Q: What is the target?

A: A Pcc1-like subunit of the KEOPS complex from Sulfolobaceae, possibly just one domain of it. The binder is a nanobody.

Q: Here is the target sequence: MSKIKIKYNTENSEEIYRSIKVDNIDLPDGMKINVNKGDNYIEIYIEMEIKSSKDILTLRNTADEILAHIEVIEKVISNVNS

And the starting nanobody: QVQLVESGGGSVQAGGSLRLSCAASGSTFSIYTMGWYRQAPGKQRELVAAITTSGYPAYADFVKGRFTISRDNAKNTVYLQMNSLKPEDTAVYYCKAERPRRLRGSGDYDYWGQGTQVTVSS

Computed backbone of the complex, before any changes:
């Protein structure tokens, strides 16, 4: 069982929590995601049973997708244009 | 490197629907985070919706479930389905392509379309 922990500091933890929690419905086989919310942070735990090198790539890609999703959620909340 | 062309704008009565399209050409569409922005006269441009390379969407609060962003990487196109339109949705709508922040290098640019007018009458 391999684990990734993401701690994301944010003032928008409630909105991110709602958005990430809904997206947990369609997980790859053997993966579990747990999301905890604090006042100024989100913690995301990704656990996956690793049976092959493909599973390692899946775990990394899932973490990358979660971070990308947080980025766009933060953009819409703050309405910041870069 | 990337050219974006919006279409689907027009005039509609309040409560109506429009579907905006943004067609991309030039570079590989699938590597870009796509967004829809709008700007009403005398107001600042604001982000309406964005969608990740993998298809995860995010929406501004004022959308309130009325709009849906989607992408079709095979057609190099991003869409904004706009339902239950209100007069305050009247604006020029712009498509944006940008690299995810964690993958952006020195040679990466943001790309904008020319915009499409949406007008919602009472």

Where do they meet?

A: Mainly along the target's helical stretch from D64 to V76, which faces the binder's CDR2, CDR3 and framework. Numbering is sequential along each chain, without an antibody scheme. All structures and binding outcomes here come from model prediction, not measurement.

Q: What do binder changes T33I in CDR1 and Y56R in CDR2 do?

A: Computed binding goes up sharply. I33 rests against target V72, which threonine only grazed. R56 keeps tyrosine's contact with target H69 and adds a salt bridge to target E65, which also gains hydrogen bonds from binder residues 52 to 54. Either change could be responsible, and both enter the working design.

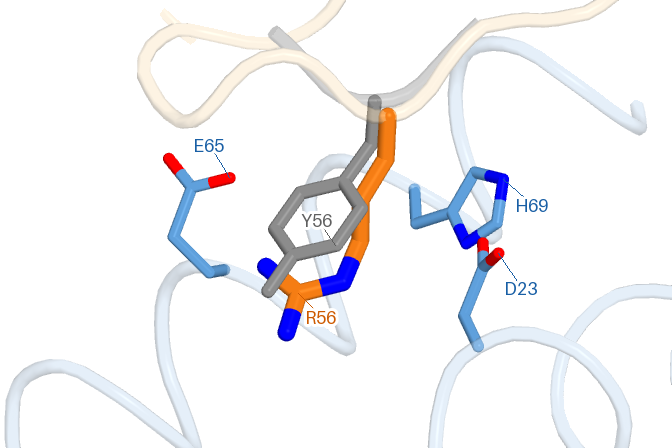
Binder Y56R near target D23, E65 and H69, with the old side chain gray, the new one orange and target residues blue. In every panel, a dashed line is a polar contact in that particular model; the discussion ignores those that don't recur across predictions.

Q: Next, I33P with E98D in CDR3?

A: The predicted effect is strongly negative, and both are dropped. No reliable pose emerges. Proline may distort the backbone beside target V72, or the shorter aspartate may miss E98's salt bridge to target K75.

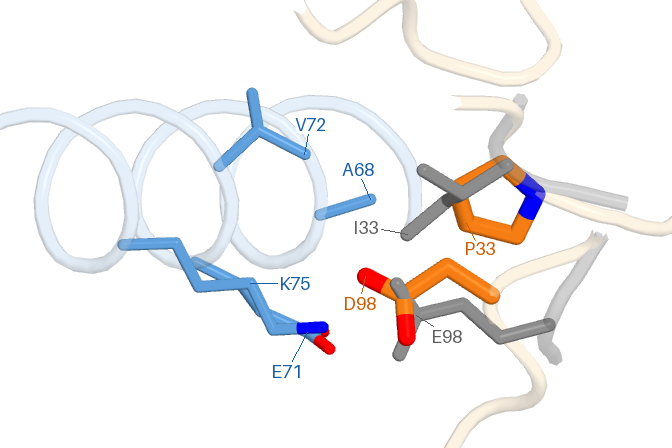
E98D and I33P, overlaid on the earlier pose, with target A68, E71, V72 and K75.

Q: S54R in CDR2 and R101F in CDR3?

A: The pair underperforms badly in silico and is discarded. S54 hydrogen-bonded to target E65, and R101 lay against target E71 with a backbone hydrogen bond. Phenylalanine may suit that acidic neighbor poorly, but the variant's placement is uncertain.

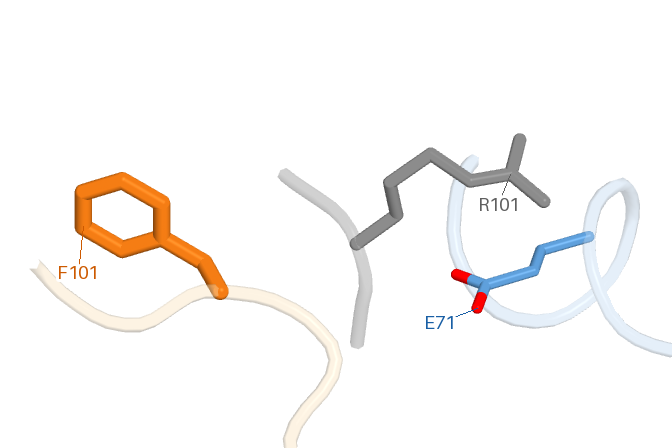
R101F, overlaid on the earlier pose, with target E71.

Q: E98R alone?

A: It is predicted to be highly deleterious, so E98 stays. Glutamate sits near like-charged target E71 but pairs with target K75. The model cannot place the variant confidently; losing that pairing probably outweighs any relief near E71.

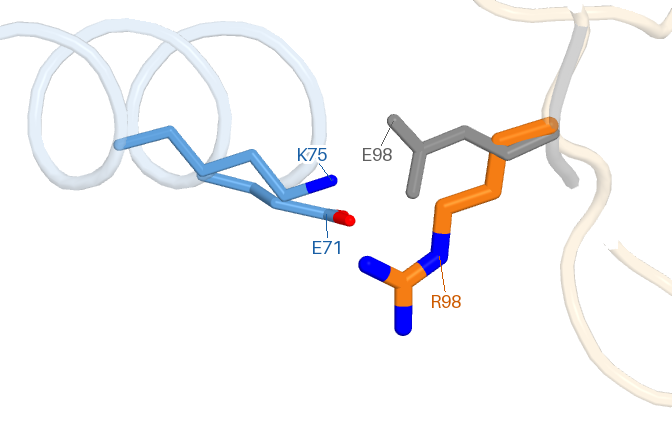
E98R, overlaid on the earlier pose, with target E71 and K75.

Q: What about S54Y and R56Y?

A: Computed binding falls steeply, and neither is kept. The tyrosines touch target E65, but the hydrogen bonds from binder position 54 and the salt bridge from 56 disappear. Aromatic contact seems a poor substitute here.

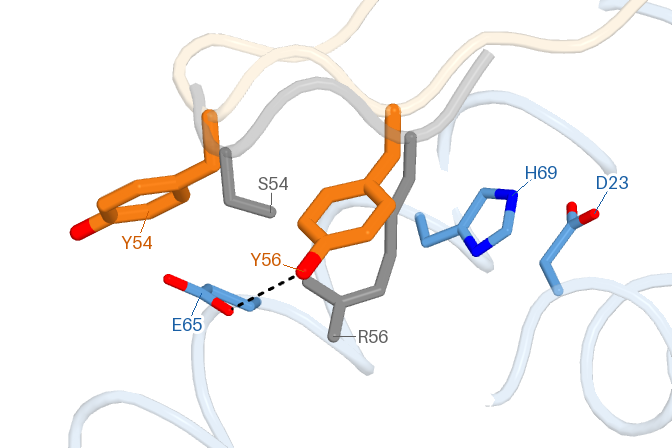
R56Y and S54Y with target D23, E65 and H69.

Q: T52I in CDR2 with L103I in CDR3?

A: The predicted effect is very negative, leaving the working design unchanged. T52 hydrogen-bonded to target E65 through a hydroxyl that isoleucine lacks, while L103 only brushed target D64. Without a dependable pose, the cause stays open.

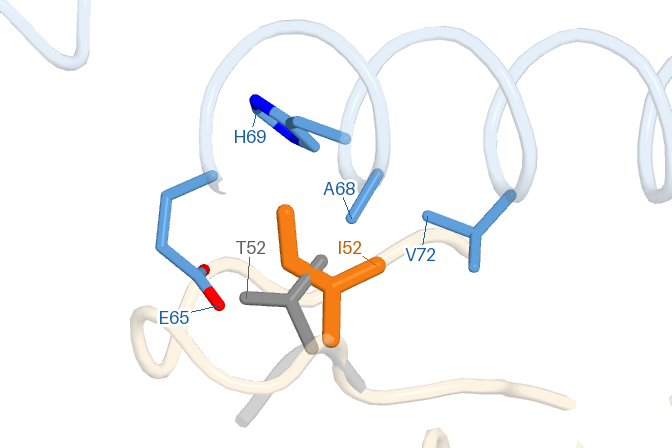
T52I, overlaid on the earlier pose, with target E65, A68, H69 and V72.

Q: S54Q and Y59L, both in CDR2?

A: This step outperforms the working design in silico, and both are adopted. Q54 loses serine's side-chain hydrogen bond to target E65 but keeps the backbone bond and packing. Binder position 59 skims target V76 either way. R56 gains a hydrogen bond to target D23's backbone, which may help.

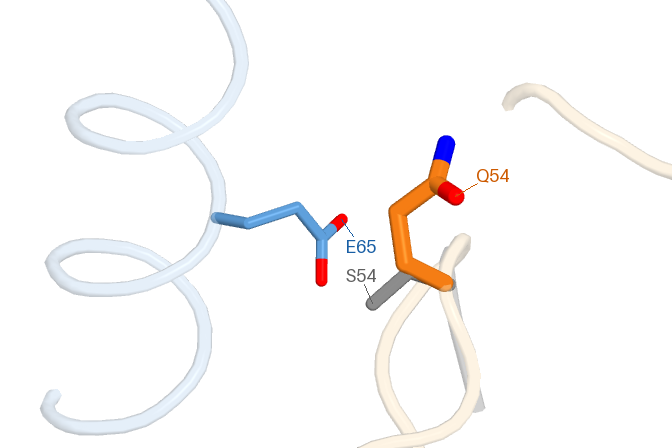
S54Q with target E65.

Q: P100N and R102N in CDR3?

A: Computed binding goes far down, so both are rejected. P100 sat against target A68, which asparagine hardly reaches. N102 still touches target L67, but a hydrogen bond replaces the salt bridge to target D64. Either loss might matter.

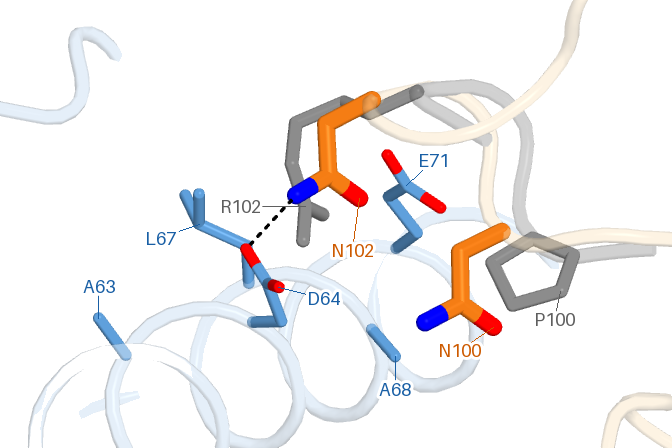
R102N and P100N with target D64, L67, A68 and E71.

Q: And P100F?

A: It is predicted to be severely deleterious and is dropped. No trustworthy pose results. Proline's compact fit against target A68, or its stiffening of the loop, may be hard to replace.

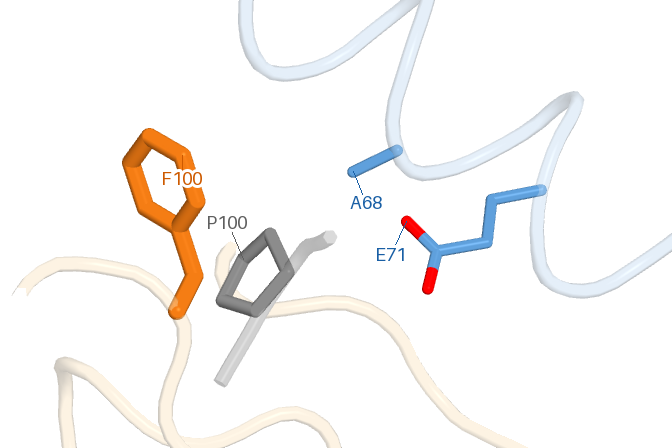
P100F, overlaid on the earlier pose, with target A68 and E71.

Q: P57R in CDR2 with L103M?

A: The pair is predicted to be neutral and is not adopted. R57 keeps the backbone bond to target H69 and adds a salt bridge and backbone bond to target D23, while M103 settles against target D64. R56 loses its own bond to D23, perhaps offsetting the gains.

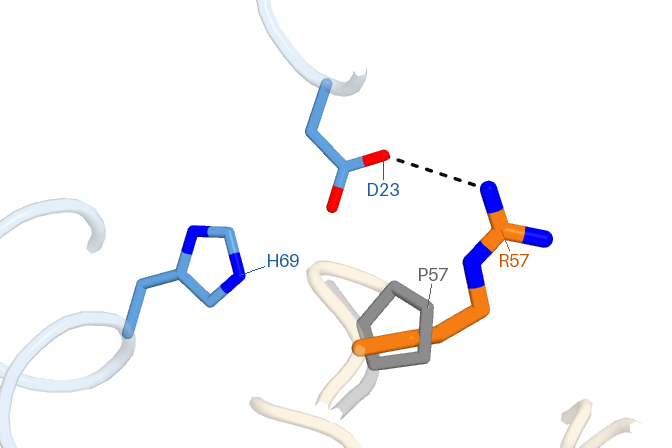
P57R with target D23 and H69.

Q: R99D in CDR3?

A: It underperforms by a wide margin in silico, so R99 stays. Arginine only grazed target E71, and aspartate makes no lasting contact. Although R56 gains a salt bridge to target E65, R101 loses its backbone bond to target E71 and R102 its salt bridge to target D64. Added negative charge may unsettle the loop beside this acidic surface.

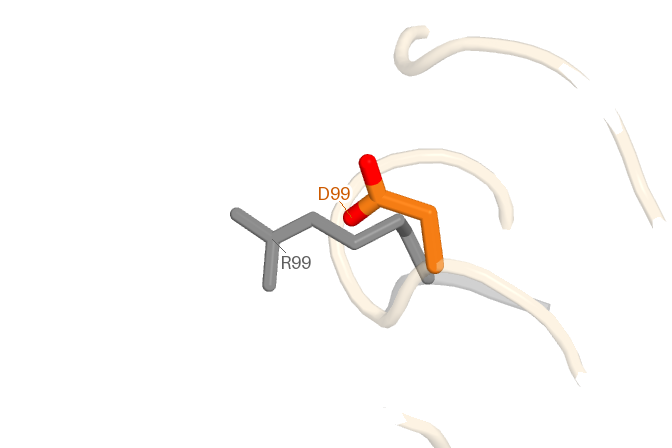
R99D, with no target residue close enough to draw.

Q: P57Q with R102N?

A: Computed binding is about level, and the working design stands. Q57 preserves the backbone bond to target H69, N102 hydrogen-bonds to target D64 in place of the salt bridge, and L103 moves against D64. This suggests P100N caused the earlier drop involving R102N.

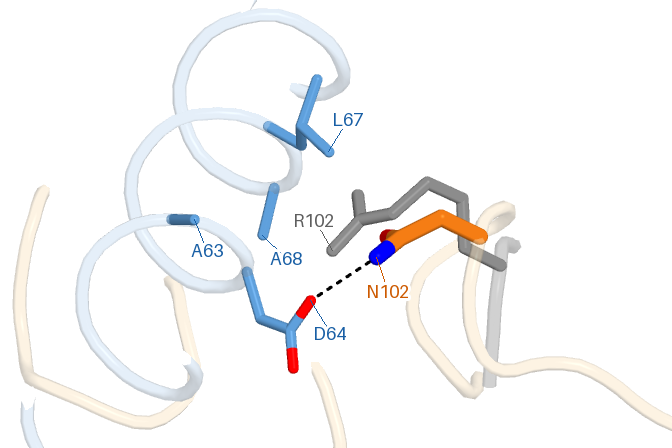
R102N with target A63, D64, L67 and A68.

Q: A58L in CDR2 with E98W?

A: The predicted effect is heavily negative, and neither is retained. A58 nestled against target V72, I73 and V76, where leucine may be too large, and tryptophan cannot form a salt bridge with target K75. No convincing pose is available to test either idea.

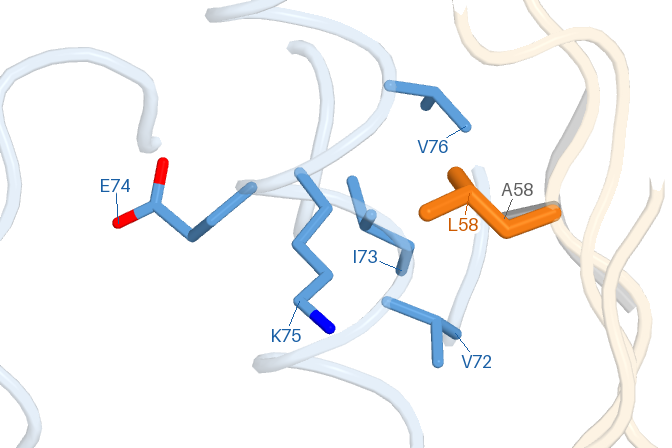
A58L, overlaid on the earlier pose, with target V72, I73 and V76.

Q: T52I by itself?

A: Computed binding goes down, so T52 remains. Isoleucine touches more of the target helix, including V72, but loses the hydrogen bond to target E65, as do binder T53 and Q54. That polar network appears worth more than extra packing.

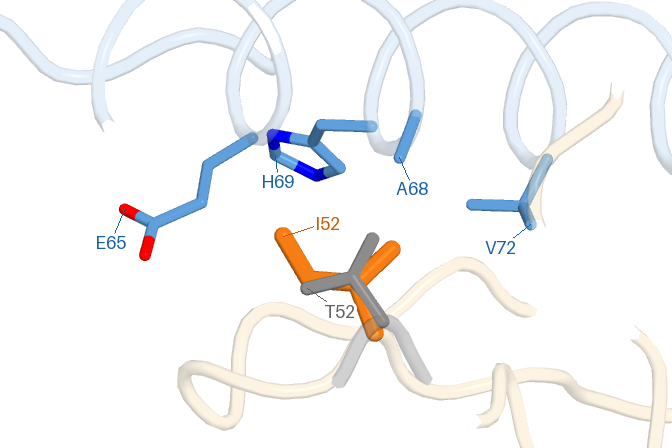
T52I with target E65, A68, H69 and V72.

Q: R56Y with L103I?

A: Together they are predicted to be strongly deleterious and are set aside. Y56 touches target D23 and H69 but lacks arginine's hydrogen bond to D23's backbone, and I103 has no stable contact. Framework packing against target N79 and V80 also weakens. Neither change has been tested alone.

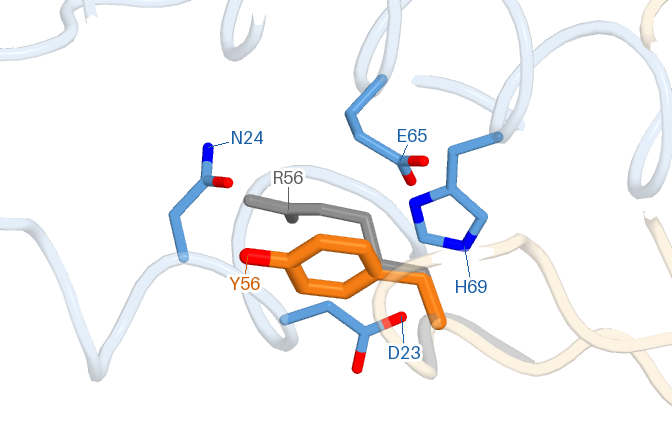
R56Y with target D23, N24, E65 and H69.

Q: T53R in CDR2?

A: The predicted effect is positive, and it joins the working design. Threonine hydrogen-bonded to target E65; arginine offers both a backbone bond and a salt bridge. That charge pairing plausibly outweighs R56's lost bond to target D23.

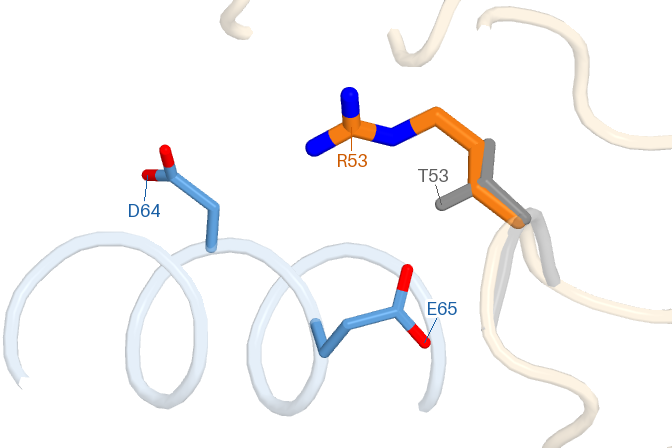
T53R with target D64 and E65.

Q: T52Y with P57I?

A: They underperform greatly in silico and are discarded, with no credible pose. Tyrosine may crowd target A68 and H69 and disrupt T52's bond to target E65. Isoleucine's effect on binder position 57's backbone bond to H69 is unknown.

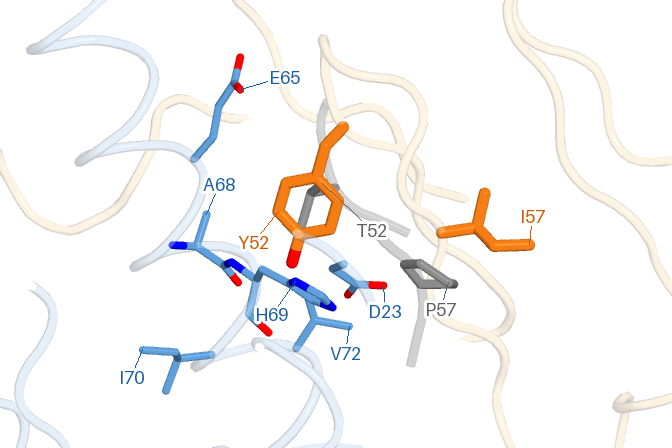
T52Y and P57I, overlaid on the earlier pose, with target D23, E65, A68 and H69.

Q: Which design is best overall?

A: The one carrying T33I, T53R, S54Q, Y56R and Y59L. Its computed binding is far above the starting nanobody's, and its interface is confidently modelled.

Its sequence: QVQLVESGGGSVQAGGSLRLSCAASGSTFSIYIMGWYRQAPGKQRELVAAITRQGRPALADFVKGRFTISRDNAKNTVYLQMNSLKPEDTAVYYCKAERPRRLRGSGDYDYWGQGTQVTVSS

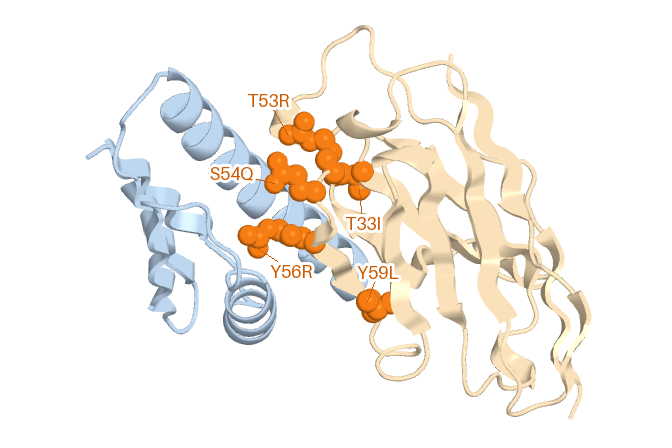
The final complex, with the target pale blue, the binder pale orange and side chains that differ from the start as orange spheres.

Q: What does this target want from a binder?

A: The predictions favor polar and positive CDR2 side chains around target E65: a small hydroxyl at binder position 52, arginine at 53 and probably 56, and glutamine at 54. Target V72, I73 and V76 are covered by modest hydrophobic residues, binder I33, L47, A50 and A58, though none was tested alone.

In CDR3, the predictions favor E98 opposite target K75, R99 near target E71 and compact P100 by target A68. Binder positions 57 and 102 appear more tolerant of polar substitutes. They argue against reversing the charge at 98 or 99, putting bulk at 100, or trading hydrogen bonds to target E65 for hydrophobic contact.